The binder in this exercise covers a surface made mostly of β-strands, bordered by loops and a short helical stretch, on a DUF1934 domain-containing protein from Paenibacillus. The binder is a helical miniprotein of 67 residues that meets this surface with its second and third helices and the loop between them.

Target sequence: MATGTTVQLTVESRHDGETYVQQVEGSLYRKEGTVYLRYPETDEAMGRTMTTVKIVPMEVKIIRHGEVESDQMFMVGRKLPGTYRTPFTALSLETDTQRIEADIAENTGKLQLNYDLYVNGELAGNYTIKMNYQEV

Starting binder: DLAAAMKELLRALESAEDPAERERLRKQADMILARAFASHNSKEYKEVKKLYQKFFKKFNELEKEEQ

The two are predicted to dock like this:
Amino acid sequence: MATGTTVQLTVESRHDGETYVQQVEGSLYRKEGTVYLRYPETDEAMGRTMTTVKIVPMEVKIIRHGEVESDQMFMVGRKLPGTYRTPFTALSLETDTQRIEADIAENTGKLQLNYDLYVNGELAGNYTIKMNYQEV
Amino acid sequence: DLAAAMKELLRALESAEDPAERERLRKQADMILARAFASHNSKEYKEVKKLYQKFFKKFNELEKEEQ
């Protein structure tokens, strides 16, 4: 696997006025204009799950591998399909992304996603994800 | 409270005799699970996931009984 730079990562999720924050050590690497953030999920409910965030201009993909398998793609103005799977269920998740902001510098970076989540074609809610990383 | 909502769906499923009603309840359960996952509220997601597993198990048992 590619070796990356160790970063301290803060992942903030906001929905309905409530904010949840996760802090974790992860890795950052770059390949051909693509930035990758990779970190282990710290939430016990997620089990042994690794999250990879792939960032390119105007597009973000969040992929989870492990006890939770998921694949979500974000692109402004596009309602894109996605999946969420556990040993007991599989759901079709769609994202309708309203805003993507990425400020990626050599030693620090910020990413913000604002989107509507759809479950089996029905609106589930509006979510904001903010990620901040700092080289350790 | 997503966990409370999930508990109510489980109770409703236990007395649902109509397959169409069971399917409506399953769709609502899926929605609750997805919302809990997307919220990143660790404690809530853990509880909702546990309740959803119970719901899924009961749903499948009822589907078998109709065969």

All structures and binding outcomes here are computed, not measured. Each design makes one edit to the best design so far and is compared with it, and only an improvement is carried forward.

## Design 1: R35→I

Binder R35, in helix 2, rests against target A124 and hydrogen-bonds to its backbone. With R35→I, predicted binding is greatly diminished. Isoleucine still touches A124 but has neither a hydrogen-bond donor nor a charge on its side chain. The site probably prefers a long, positive residue, and β-branching also tends to suit helices poorly.

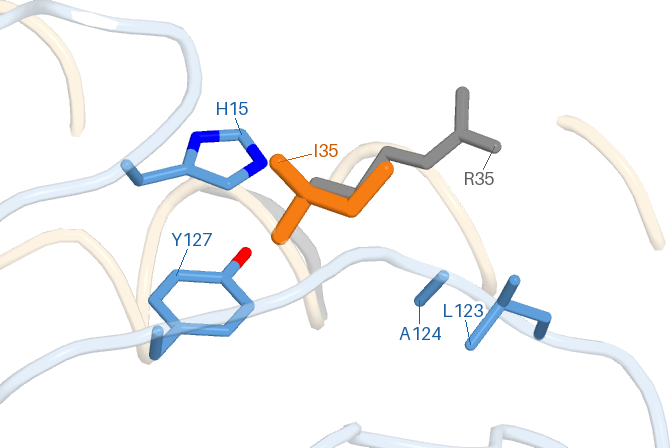
R35→I near target H15, L123, A124 and Y127, with the old side chain gray, the new one orange and target residues blue. These views use one predicted model apiece and draw its polar contacts as dashes; only those that persist from model to model count as bonds in the text.

## Design 2: K49→L

In helix 3, binder K49 forms a salt bridge with target E67 and a hydrogen bond to the backbone of target A45. K49→L is predicted to be detrimental. Leucine only grazes A45, and contacts rearrange around the binder's loop. Losing the amine that served both polar partners is the likely cost.

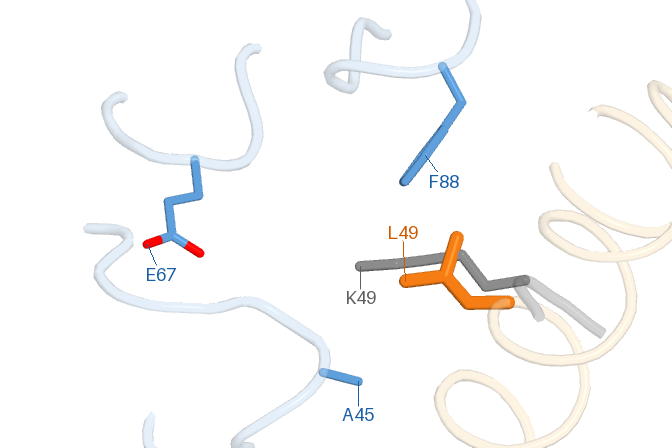
K49→L beside target A45, E67 and F88.

## Design 3: R35→E

This edit reverses the charge of the binder arginine that bonds to the backbone of target A124. R35→E weakens modelled binding. Contact with A124 survives, but the hydrogen bond does not. A carboxylate is probably a poor substitute for a positive group here.

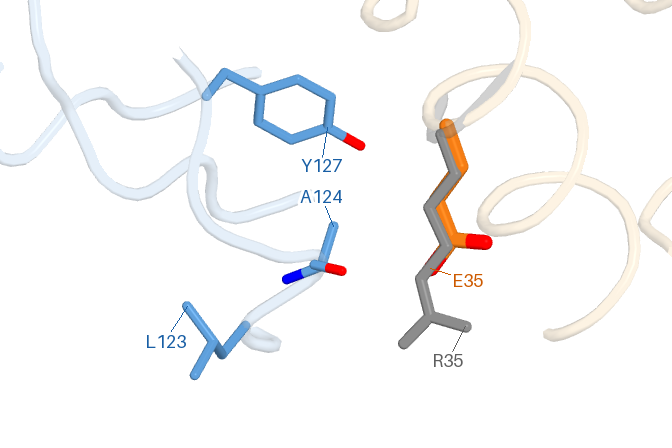
R35→E with target L123, A124 and Y127.

## Design 4: Y52→F

Binder Y52, in helix 3, lies against target T89 and hydrogen-bonds to it. The calculations indicate that Y52→F disfavors complex formation. The ring stays on T89 without the hydrogen bond, and binder S42 loses its bond to target D43. A wholly nonpolar side chain may be ill suited to this spot.

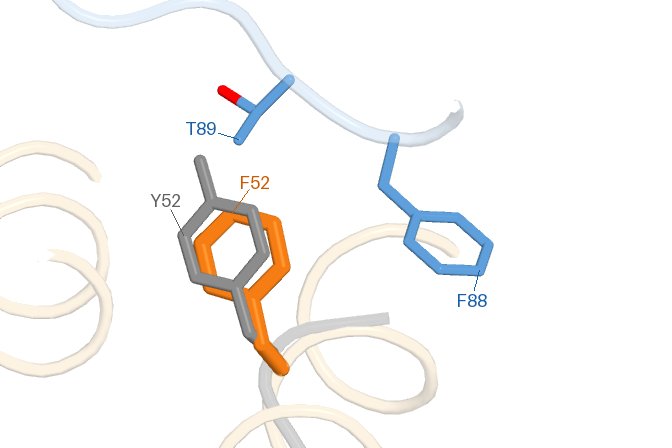
Y52→F next to target F88 and T89.

## Design 5: A5→E

Binder A5 sits in helix 1 and has no lasting contact with the target. For A5→E, the predicted verdict is neutral. Glutamate also stays clear of the target, which probably explains why the added charge matters so little.

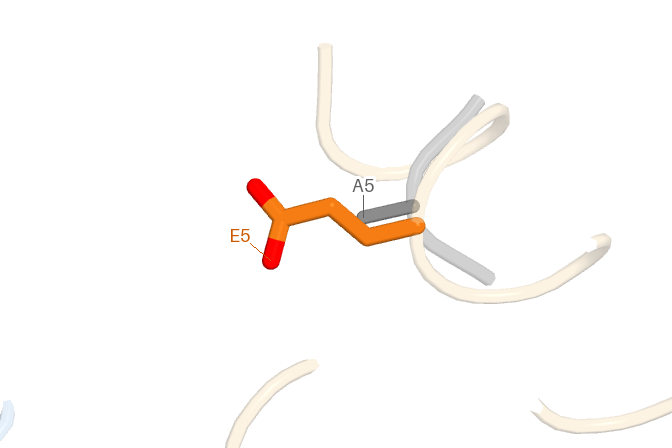
A5→E, with no target residue close enough to be drawn.

## Design 6: S39→G

At the end of helix 2, binder S39 brushes target S13, Y20 and Y127. Predicted binding is essentially unaffected by S39→G. Glycine makes similarly faint contacts, now including target H15, so the serine side chain seems to contribute little.

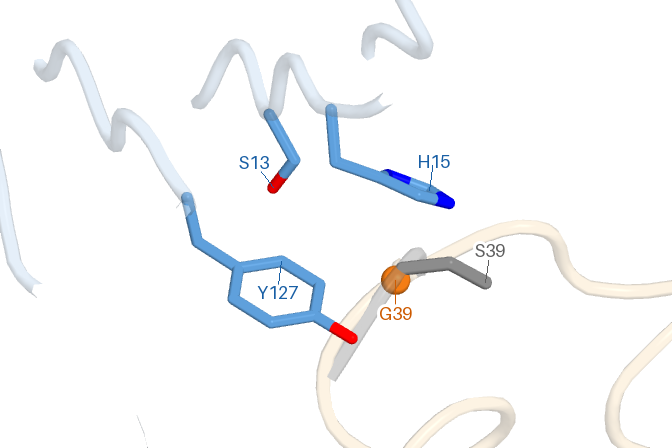
S39→G near target S13, H15 and Y127.

## Design 7: M31→L

Binder M31, in helix 2, stretches across target V119, E122, L123 and A124. M31→L is predicted to be detrimental to binding. Leucine keeps V119 and A124 but loses the other two, and binder F37 comes away from target L93. Although both residues are hydrophobic, the longer, unbranched methionine appears to follow this surface better.

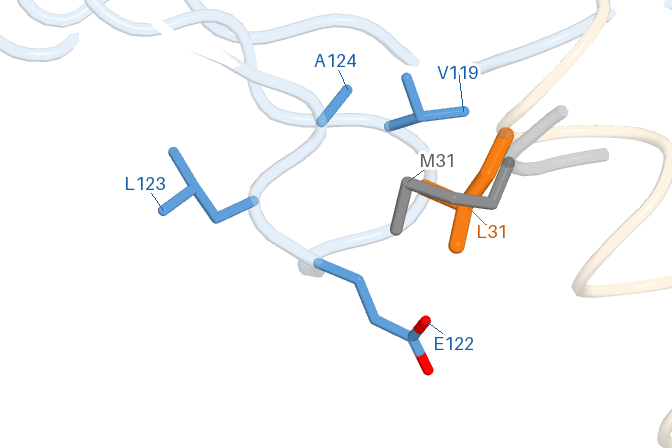
M31→L against target V119, E122, L123 and A124.

## Design 8: M31→S

Here a small polar residue replaces the binder methionine that covers target V119 and E122 through A124. M31→S weakens binding in the model. Serine scarcely reaches V119 and A124, and binder F37 again leaves target L93. It is probably too small to cover the patch.

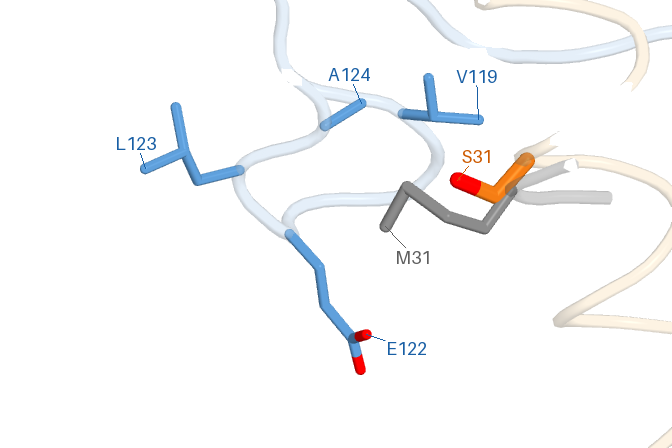
M31→S with target V119, E122, L123 and A124.

## Design 9: Y45→V

Binder Y45, in helix 3, leans on target A45 and hydrogen-bonds to target Y84. The calculations indicate that Y45→V strongly disfavors complex formation. No reliable bound arrangement emerges, so the valine's contacts cannot be described. The tyrosine is plausibly an anchor, but this edit cannot separate the roles of its ring and its hydroxyl.

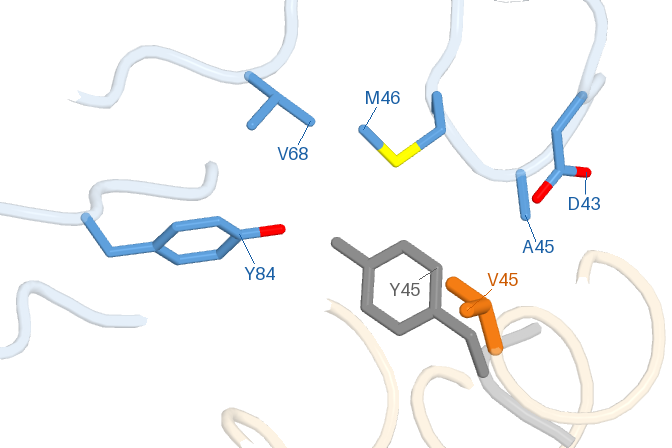
Y45→V amid target D43, A45, M46, V68 and Y84.

## Design 10: H40→Q

In the binder's loop, H40 touches target S13 and hydrogen-bonds to it. Looking at H40→Q, the computed verdict is neutral. Glutamine keeps the contact without the hydrogen bond, suggesting that this bond is dispensable.

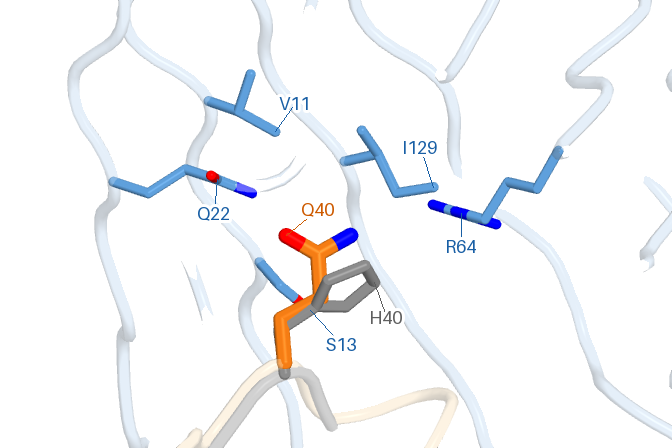
H40→Q near target V11, S13, Q22, R64 and I129.

## Design 11: M31→K

Lysine is long and unbranched, like the binder methionine lying over target V119, E122, L123 and A124, but it is charged. With M31→K, predicted binding is greatly diminished. Lysine keeps V119 and forms a salt bridge with E122, yet loses L123 and A124. Binder H40, N41 and S42 also lose their hydrogen bonds to the target. A new ion pair apparently cannot make up for lost nonpolar coverage.

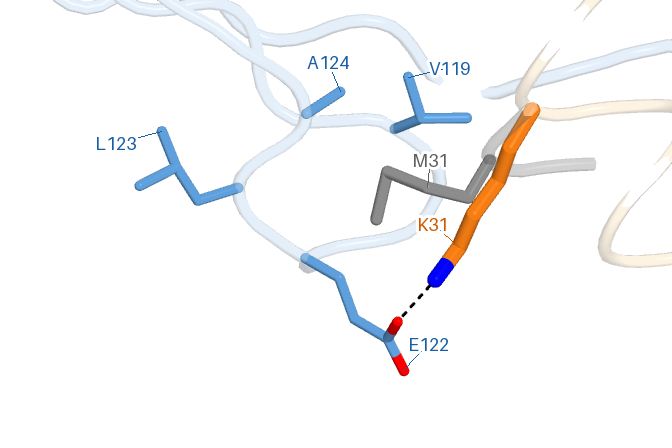
M31→K facing target V119, E122, L123 and A124.

## Design 12: S42→R

At the start of helix 3, binder S42 hydrogen-bonds to target D43. S42→R is predicted to be beneficial, and this becomes the best design so far. Arginine lies against target D43 and M46. The gain comes even though it sits near the like-charged target R64 and binder H40 loses its bond to target S13. Reaching the nonpolar M46 is the likely advantage.

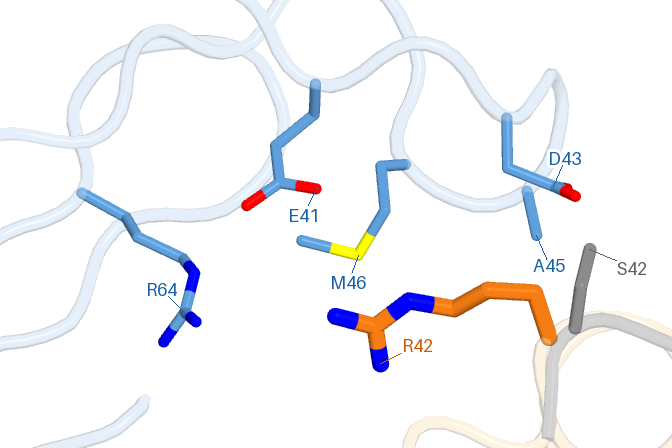
S42→R among target E41, D43, A45, M46 and R64.

## Design 13: K27→M

Binder K27, in helix 2, just skims target N120. K27→M leaves modelled binding about as it is. Methionine finds no stable partner on the target, so its hydrophobic side chain probably has nothing to bury against.

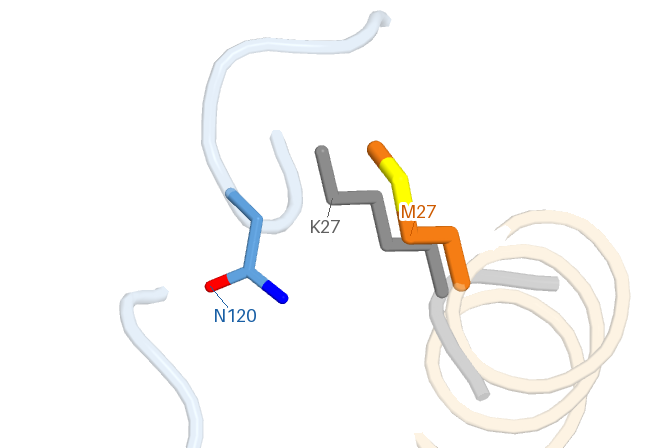
K27→M near target N120.

## Design 14: R42→Y

The binder's new R42 contacts target D43 and M46, with its charge close to target R64. The calculations indicate that R42→Y favors complex formation, so tyrosine is carried forward. It keeps both contacts, and binder S39 gains a backbone hydrogen bond with target S13. The neutral ring probably covers M46 while relieving repulsion from R64.

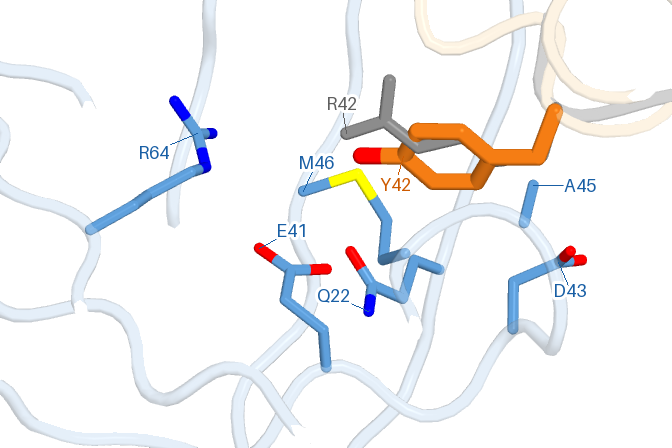
R42→Y with target Q22, E41, D43, A45, M46 and R64.

## Design 15: Q53→E

Binder Q53, in helix 3, rests on F88 in a target loop. For Q53→E, the predicted verdict is neutral. Glutamate holds the same contact, although binder F56 slips off F88. The similar shapes of glutamine and glutamate may matter more here than their difference in charge.

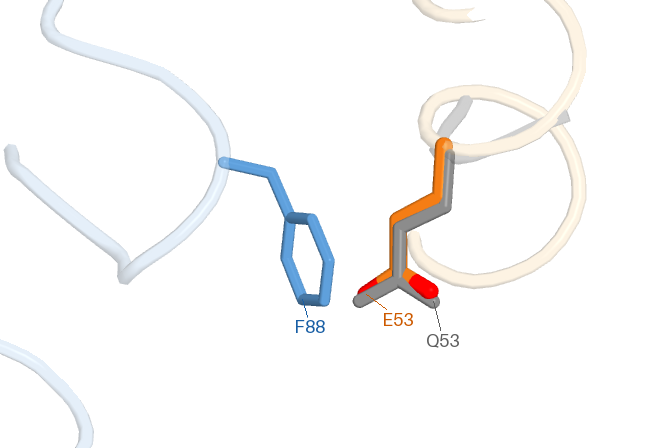
Q53→E beside target F88.

## Design 16: R35→K

In the best design so far, binder R35 still touches target A124, though without its earlier backbone hydrogen bond. Predicted binding is largely unaffected by R35→K, and lysine makes the same contact. Taken with isoleucine and glutamate, which were tried in the starting binder, this suggests that a long, positive side chain matters more than that particular bond.

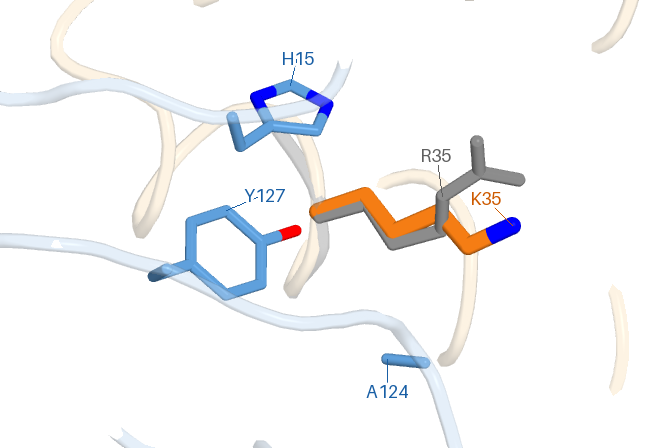
R35→K near target H15, A124 and Y127.

## Design 17: K57→R

Binder K57 lies farther along helix 3, with no persistent target contact. K57→R is predicted to be neutral for binding. Arginine preserves the charge and likewise fails to engage the target, so the interface has little reason to respond.

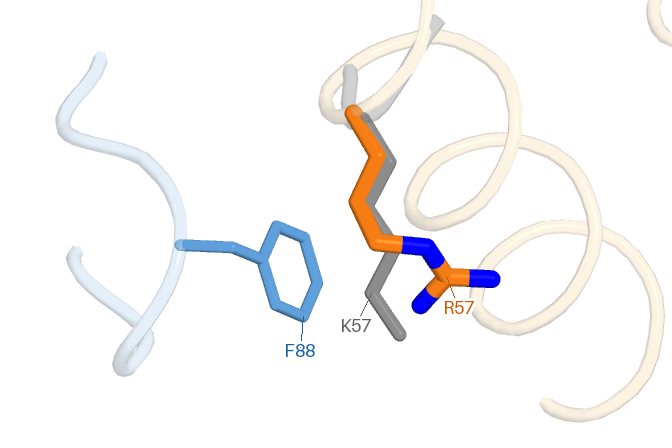
K57→R in the vicinity of target F88.

## Design 18: Y52→N

This edit shrinks the binder tyrosine that touches and hydrogen-bonds to target T89. Y52→N leaves computed binding roughly as it is. Asparagine hardly reaches T89, while binder M31 and L33 regain contact with target L123 and L91, respectively. The contacts do not clearly explain why it is tolerated when phenylalanine was not. Its polarity may help, but the two edits were also made in different backgrounds.

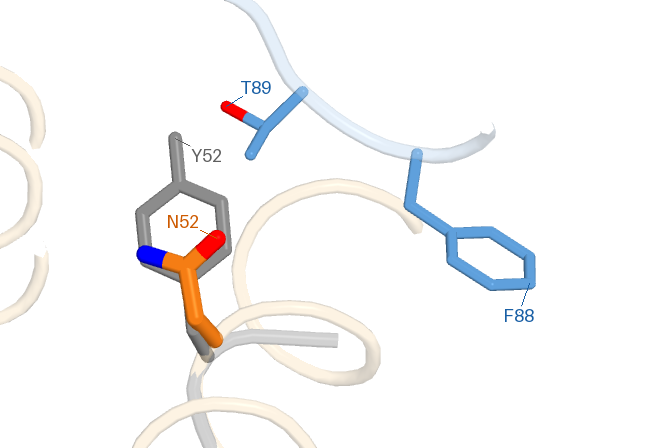
Y52→N next to target F88 and T89.

## Design 19: Y42→Q

Binder Y42 spans target D43 and M46. The calculations indicate that Y42→Q disfavors complex formation, so tyrosine stays. Glutamine keeps D43 but loses M46. This supports the inference that covering M46 is what counts, since arginine and tyrosine reach it while serine and glutamine do not.

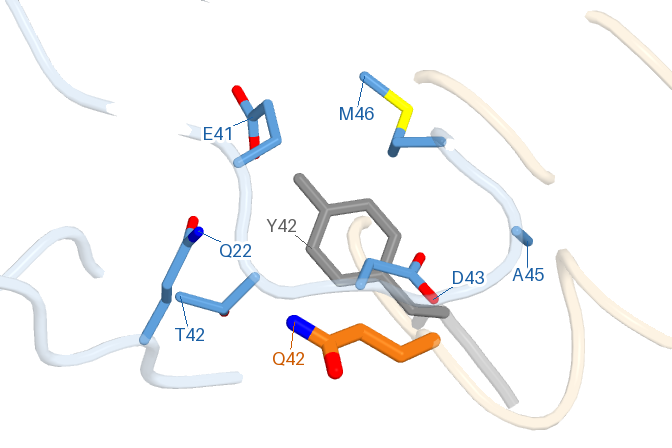
Y42→Q among target Q22, E41, T42, D43, A45 and M46.

## What the target wants

The best design overall is design 14. It differs from the start only by S42→Y, reached by way of arginine, and it is predicted to bind better, with a confidently modelled interface.

Final binder: DLAAAMKELLRALESAEDPAERERLRKQADMILARAFASHNYKEYKEVKKLYQKFFKKFNELEKEEQ

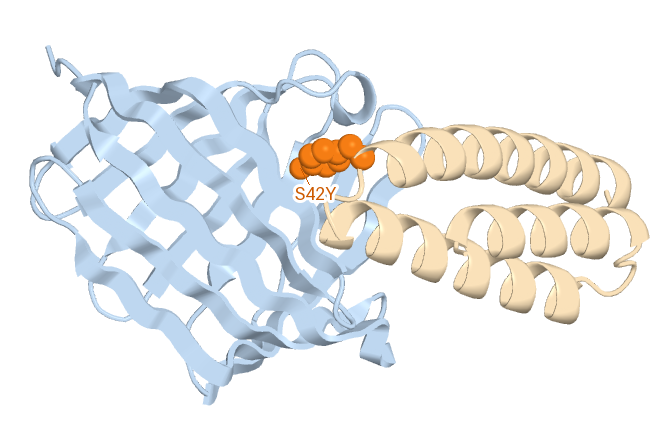
The final complex, with the target pale blue, the binder pale orange and the changed side chain, binder Y42, as orange spheres.

The predictions favor large side chains on the target's short helix. Binder Y42 covers target D43 and M46, while binder Y45 lies on target A45 and M46 and bonds to target Y84. Over the strand bearing target V119 through A124, they favor a flexible, nonpolar methionine at binder position 31 and arginine or lysine at 35. Binder position 49 does better with lysine, which bonds to the backbone of target A45, than with leucine. Binder F37 sits among target M46, R64, V68, S70, Y84 and L93 and looks central, although it was never edited.

Binder positions 5, 27, 39, 40, 53 and 57 tolerate the edits tried, with no predicted gain, and position 52 accepts tyrosine or asparagine. The predictions argue against a short, branched or charged residue at 31, isoleucine or glutamate at 35, valine at 45, a nonpolar replacement at 49 or 52, and a side chain at 42 that misses target M46.